# An antibody Fv against an SMP-30/gluconolaconase/LRE-like protein

The binder covered a patch of β-strands, with adjoining loops and a helical segment, on an SMP-30/gluconolaconase/LRE-like protein from Pseudomonadota. Valines and aromatic side chains made much of this surface hydrophobic, while acidic residues and arginines lay around and among them. All structures and outcomes here were predicted by a model, and none was tested experimentally.

Target sequence: MNRLGRDEPLPPQMQGRWIGADDPLSELVVNGGTITCFGSVVNYDHKVIIEKDGALTVGLGVDDDSRIDDFQRENITGLVITPDGRFVVYNVRFGLEFVRPTP

Starting Fv: VH: EVQLVQSGAEVKKPGASVKVSCKASGYIKDYQIMHWVRQAPGQGLEWIGGILPLVGIAFYRRKFQGRVTMTADTSTSTVYMELSSLRSEDTAVYYCARGSSSSGAYYYWGQGTLVTVSS VL: DVQVTQSPSSLSASVGDRVTITCRSSESLLRYYGKIYFSWYLHKPGKAPQLLIYEASKRASGVPDRFSGSGSGTDFTLTISSLQPEDFATYYCQQYAYDPLTFGQGTKVEIK

The prefixes H: and L: mark the binder's heavy and light chains, and target residues have no prefix. Numbering is sequential along each chain and follows no antibody scheme.

In the starting design, CDR-H2 lay against V80, T82, V88 and Y90, while H:K29 and H:D30 of CDR-H1 formed salt bridges with D22 and R86, respectively. The light chain met F38, R73 and the stretch from V92 to F94. A script chose the changes and applied them to the current lead, the best design up to that point.

## CDR-L3 and CDR-H1 at the charged borders

Design 1 carried L:D99E in CDR-L3 and was about as likely to bind as the start, by the model. Both acids rested on V92. The longer glutamate added a backbone hydrogen bond with R73 but also approached the negative charge of D69, so gain and repulsion may have cancelled. The change was not kept.

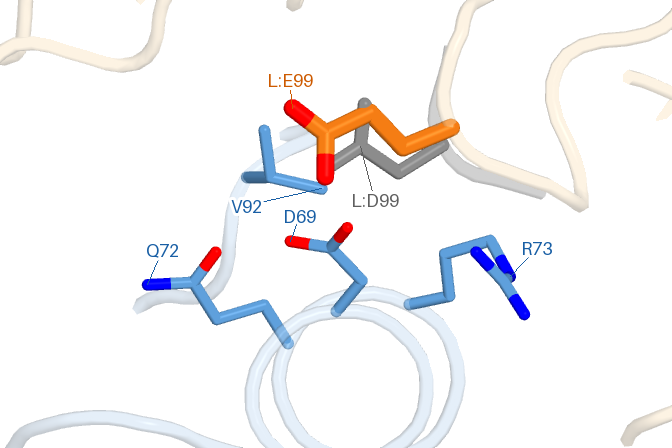
L:D99E near D69, Q72, R73 and V92, with the old side chain in gray overlaid on the new pose, the new one in orange and target residues in blue. The close-ups each come from a single predicted structure, whose polar contacts are dashed; the text goes by what most predictions agree on, which may be fewer bonds.

In design 2, L:A97S in the same loop was expected to help, and it gave a new lead. Alanine and serine both hydrogen-bonded to R93 through the backbone. Serine adds a hydroxyl with little bulk, but the unchanged contact did not explain the gain.

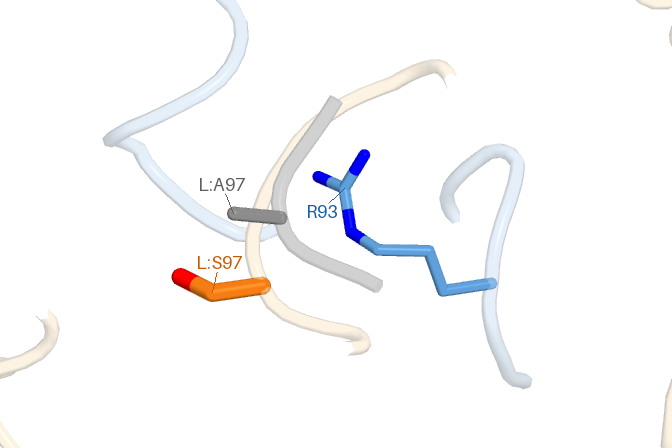
L:A97S beside target residue R93.

Design 3 introduced H:K29Y in CDR-H1, which was expected to hurt. In the current lead the lysine no longer had a stable partner, and the tyrosine found none either. Elsewhere, salt bridges appeared from H:R62 to D69 and from L:R31 to E74, while L:Y98 lost a hydrogen bond to R73. These shifts offered no clear cause, and lysine stayed.

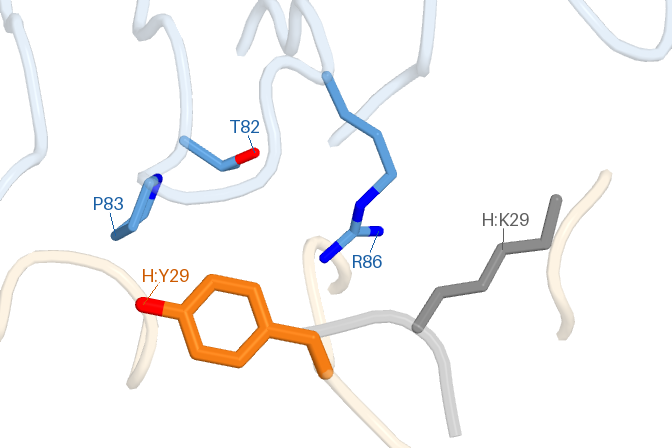
H:K29Y with T82, P83 and R86, the old binder overlaid on the new pose.

## CDR-L1 and CDR-H1 around R93 and E97

Design 4 combined L:L30P and L:Y32S in CDR-L1 and was more likely to bind, by the model. Neither leucine nor proline held a steady contact at L:30. At L:32, tyrosine had grazed S40 and E74, whereas serine grazed R73, E74 and R93. L:Y37 came to lie against R93 as L:L101 left it, and H:L54 reached R86. A stiffer, less bulky loop may have fitted better, though neither change could be credited alone. Both were carried forward.

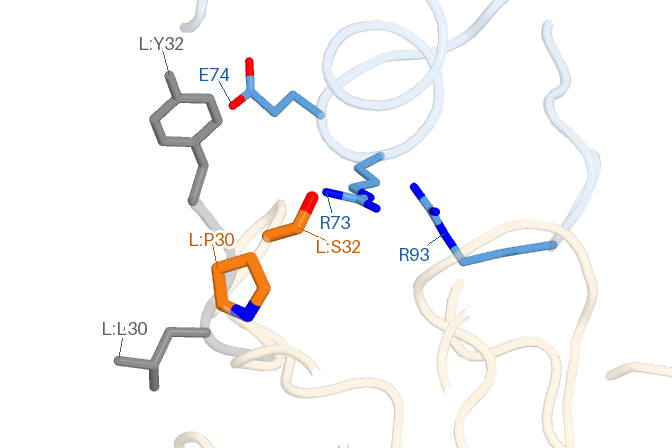
L:L30P and L:Y32S near R73, E74 and R93, the old binder overlaid on the new pose.

Design 5 paired H:D30Q in CDR-H1 with L:Y37E in CDR-L1, a combination expected to hurt badly. The aspartate had formed a salt bridge with R86, and the tyrosine had lain against R93 and F94. The pair removed a complementary charge and an aromatic ring, but the model could not place this binder reliably, so its new contacts were unknown. The lead stood.

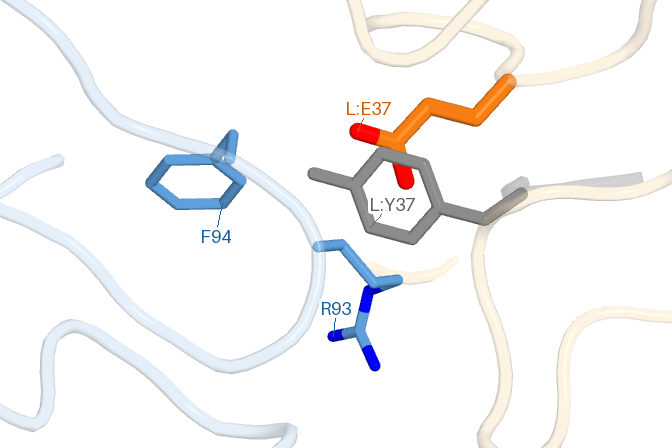
L:Y37E with target residues R93 and F94.

With H:Y31S in CDR-H1, design 6 was more likely to bind, by the model, and became the current lead. Tyrosine had hydrogen-bonded to D22 and spread across V88, G95, L96 and E97. Serine still touched V88 and E97 and now hydrogen-bonded to E97, while H:L54 shifted from R86 to V88. A small donor beside this carboxylate apparently suited the strand surface better than a broad ring.

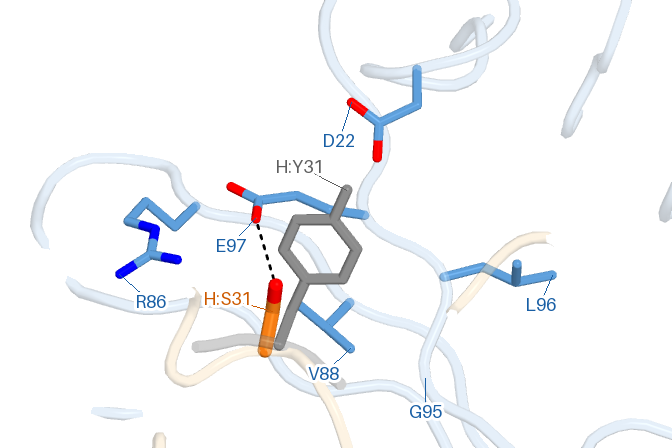
H:Y31S among D22, R86, V88, G95, L96 and E97.

Design 7 made L:S32E in CDR-L1, which was expected to hurt greatly and was discarded. Serine had only brushed R73 and E74, whereas glutamate formed a salt bridge with R93. Although H:I33 gained contact with V92, L:Y33 lost its hydrogen bond to the I76 backbone and H:S31 its packing against E97. Reaching the arginine may have pulled the wider interface out of register.

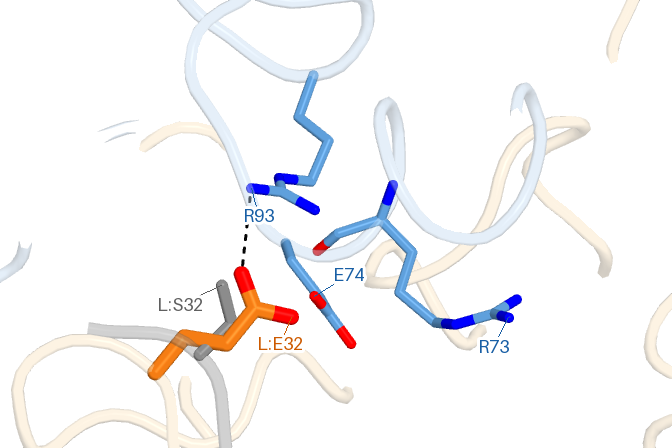
L:S32E beside R73, E74 and R93.

Design 8 carried L:Y37E alone and was far less likely to bind, by the model. A salt bridge to R93 replaced the ring's packing against R93 and F94. L:Y33 came away from C37 and F38, and H:S31 stopped packing against E97, while L:R31 paired with D70 but neared the like charge of R73. Charge pairing seemed a poor substitute for an aromatic surface here, and tyrosine was retained.

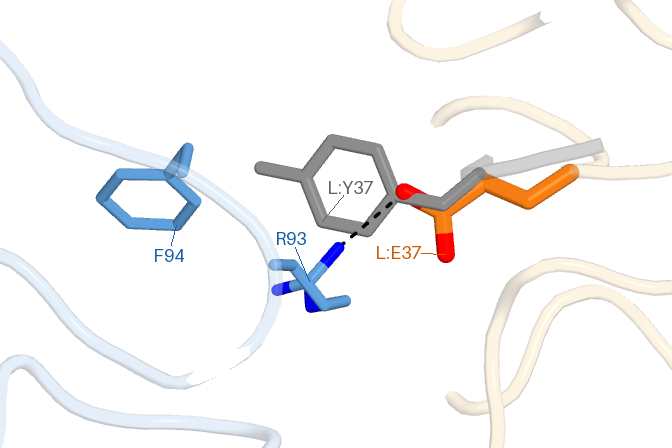
L:Y37E next to R93 and F94.

## The light chain along R73

In design 9, L:Y98W in CDR-L3 was expected to make little difference. Tryptophan lay against R73 as tyrosine had, and it extended to D69. Either flat ring can support an arginine side chain, which may be why the lead was not displaced.

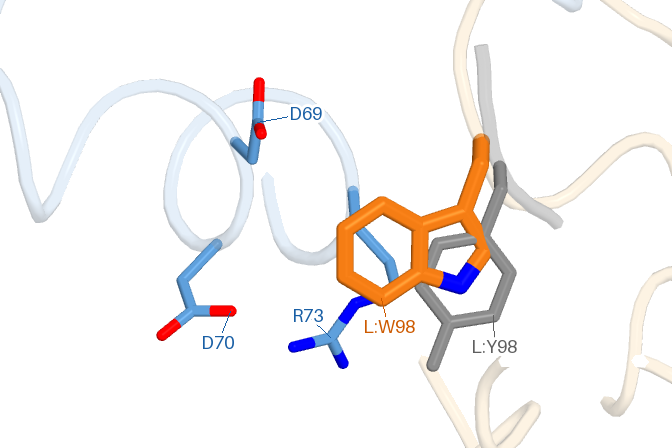
L:Y98W near D69, D70 and R73.

Design 10 joined L:Y37E with L:Y98D, and the model made it much less likely to bind. Glutamate again traded ring packing for a salt bridge to R93, while aspartate remained against R73. L:E27 paired with R73 and L:Y33 reached F94, but H:S31 lost its hold on E97. Since L:Y37E alone had been very damaging, the effect of L:Y98D could not be judged. Neither was kept.

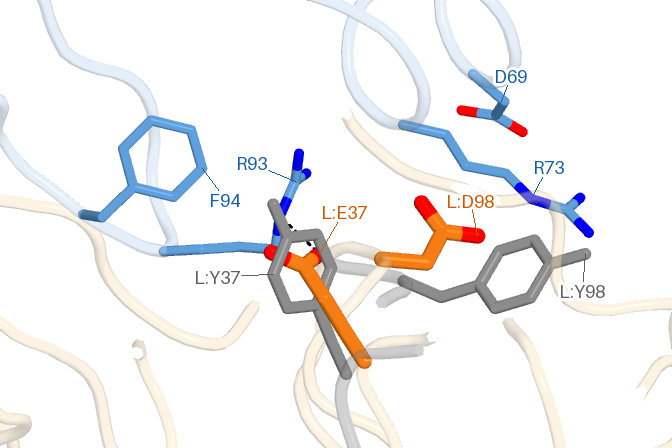
L:Y37E and L:Y98D with D69, R73, R93 and F94.

## The heavy chain over R86, V88 and E97

Design 11 brought H:K29N and H:D30W into CDR-H1, and together they were expected to hurt severely. In the current lead, lysine was paired with D22 and aspartate with R86. Asparagine offered a hydrogen bond to R86 instead, and tryptophan found no lasting partner. H:S31 left E97 and H:L54 left V88, although L:Y33 gained I76. Losing the salt bridges plausibly loosened this edge, but the two changes could not be separated, and both were dropped.

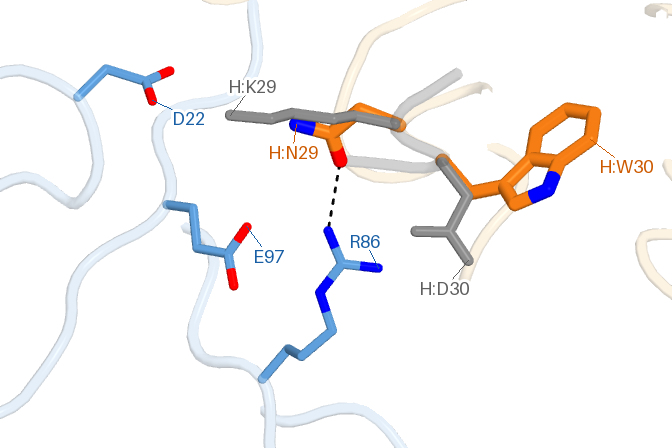
H:K29N and H:D30W near D22, R86 and E97.

H:S31R left design 12 far less likely to bind, by the model. In place of serine's hydrogen bond to E97 and contact with V88, arginine formed salt bridges with D22 and E97. It also sat close to the positive R86, and H:L54 lost V88. Bulk and repulsion probably outweighed the new pairing, and serine remained.

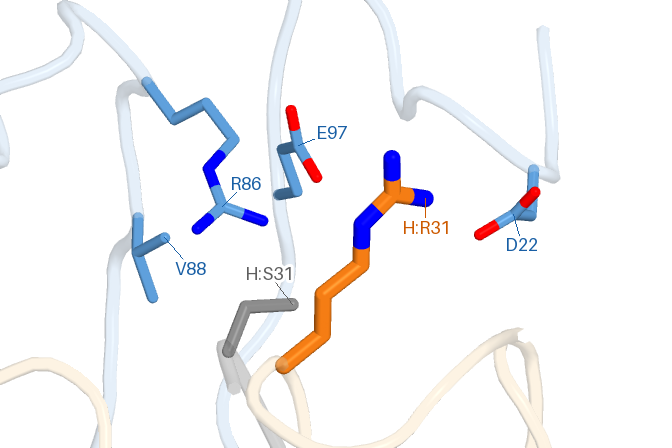
H:S31R among D22, R86, V88 and E97.

Design 13 combined H:S31G with L:Y96T in CDR-L3, a pair expected to hurt substantially. Lacking a side chain, glycine gave up the E97 hydrogen bond and only skimmed the strands. Threonine, like tyrosine, scarcely met R93. New contacts from H:I33 to V92 and L:Y33 to F94 did not compensate. The missing serine hydroxyl was a plausible cause, but neither change was tried alone, and the lead was unchanged.

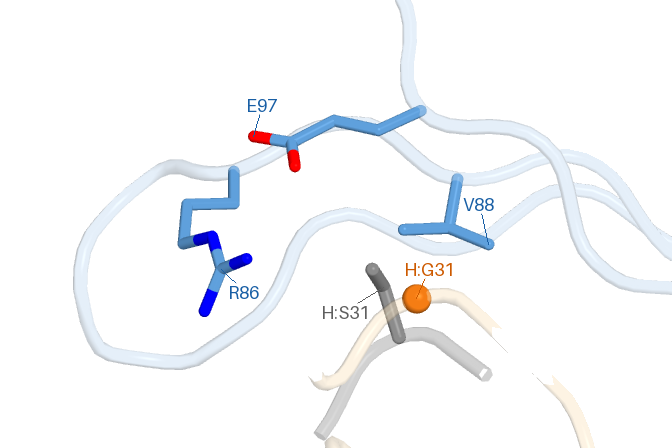
H:S31G with R86, V88 and E97.

Design 14, with H:L54Y in CDR-H2, was much less likely to bind according to the model. Leucine had sat against T82 and V88, whereas tyrosine lay against T82 and P83. H:I33 gained V92, but H:K29 parted from D22 and H:S31 from E97. The larger ring may have displaced the neighbouring CDR-H1, and it was rejected.

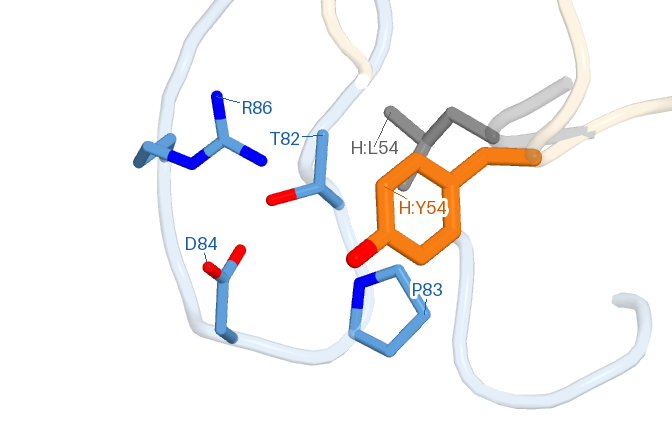
H:L54Y near T82, P83, D84 and R86, the old binder overlaid on the new pose.

## CDR-L3 at V92 and R93

In design 15, L:D99P was expected to hurt. Proline kept the V92 contact and added R73, which also paired with L:E27, but H:S31 again lost E97. Because glutamate had been tolerated here, either the missing charge or proline's constrained backbone could have been responsible. Aspartate stayed.

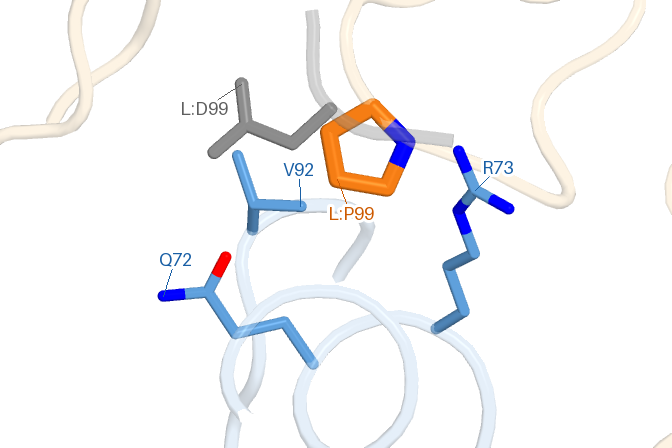
L:D99P beside Q72, R73 and V92.

Design 16 carried L:Y96L and was more likely to bind, by the model, so it became the lead. Tyrosine had made only glancing contact with R93 in the preceding lead, whereas leucine restored the backbone hydrogen bond seen at the start. L:Y33 also reached F94, and L:Y98 reached D69. The smaller hydrophobic side chain may have let the loop settle closer.

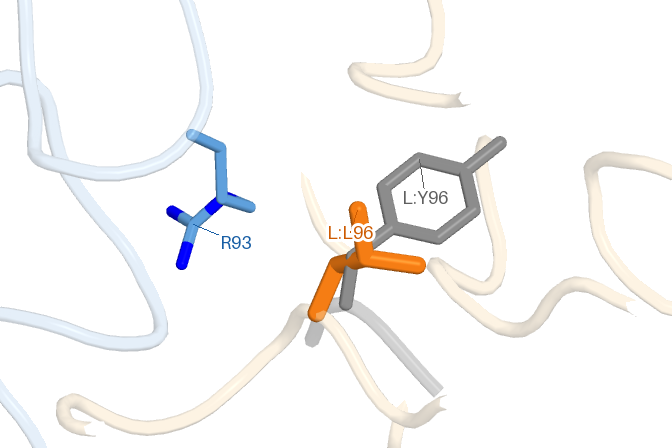
L:Y96L beside target residue R93.

## The interface as a whole

Design 16 was the best overall, carrying H:Y31S, L:L30P, L:Y32S, L:Y96L and L:A97S. By the model, it was far more likely to bind than the start, and its interface was predicted with confidence.

Final Fv: VH: EVQLVQSGAEVKKPGASVKVSCKASGYIKDSQIMHWVRQAPGQGLEWIGGILPLVGIAFYRRKFQGRVTMTADTSTSTVYMELSSLRSEDTAVYYCARGSSSSGAYYYWGQGTLVTVSS VL: DVQVTQSPSSLSASVGDRVTITCRSSESLPRSYGKIYFSWYLHKPGKAPQLLIYEASKRASGVPDRFSGSGSGTDFTLTISSLQPEDFATYYCQQLSYDPLTFGQGTKVEIK

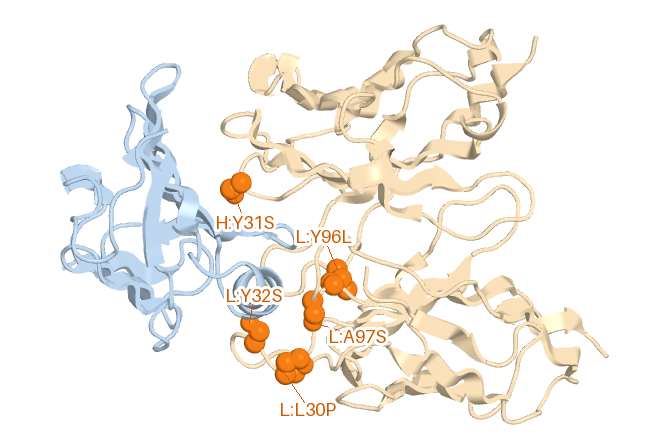
The final complex, with the target in pale blue, the binder in pale orange and side chains that differ from the start as orange spheres.

The favored design covered the target's hydrophobic face, from V80 and V88 to Y90, V92 and F94, with H:I33, H:W47, H:L52, H:L54, H:V55, H:I57 and H:F59. Of these, only H:54 was varied, and leucine was preferred to tyrosine. Beside this face, the predictions favored lysine at H:29 for D22, aspartate at H:30 for R86, and a small hydrogen-bonding serine at H:31 for E97.

On the light chain, they favored an aromatic ring at L:37 against R93 and F94, and proline with serine at L:30 and L:32 near R73, alongside L:Y33 on F38 and F94. Leucine at L:96 and serine at L:97 both met R93 through the backbone. Tyrosine or tryptophan served at L:98, and either acid at L:99.

The predictions disfavored glutamate at L:32 or L:37, arginine at H:31, tyrosine at H:29 and proline at L:99. New salt bridges were repeatedly a poor trade when they came at the cost of existing packing and hydrogen bonds.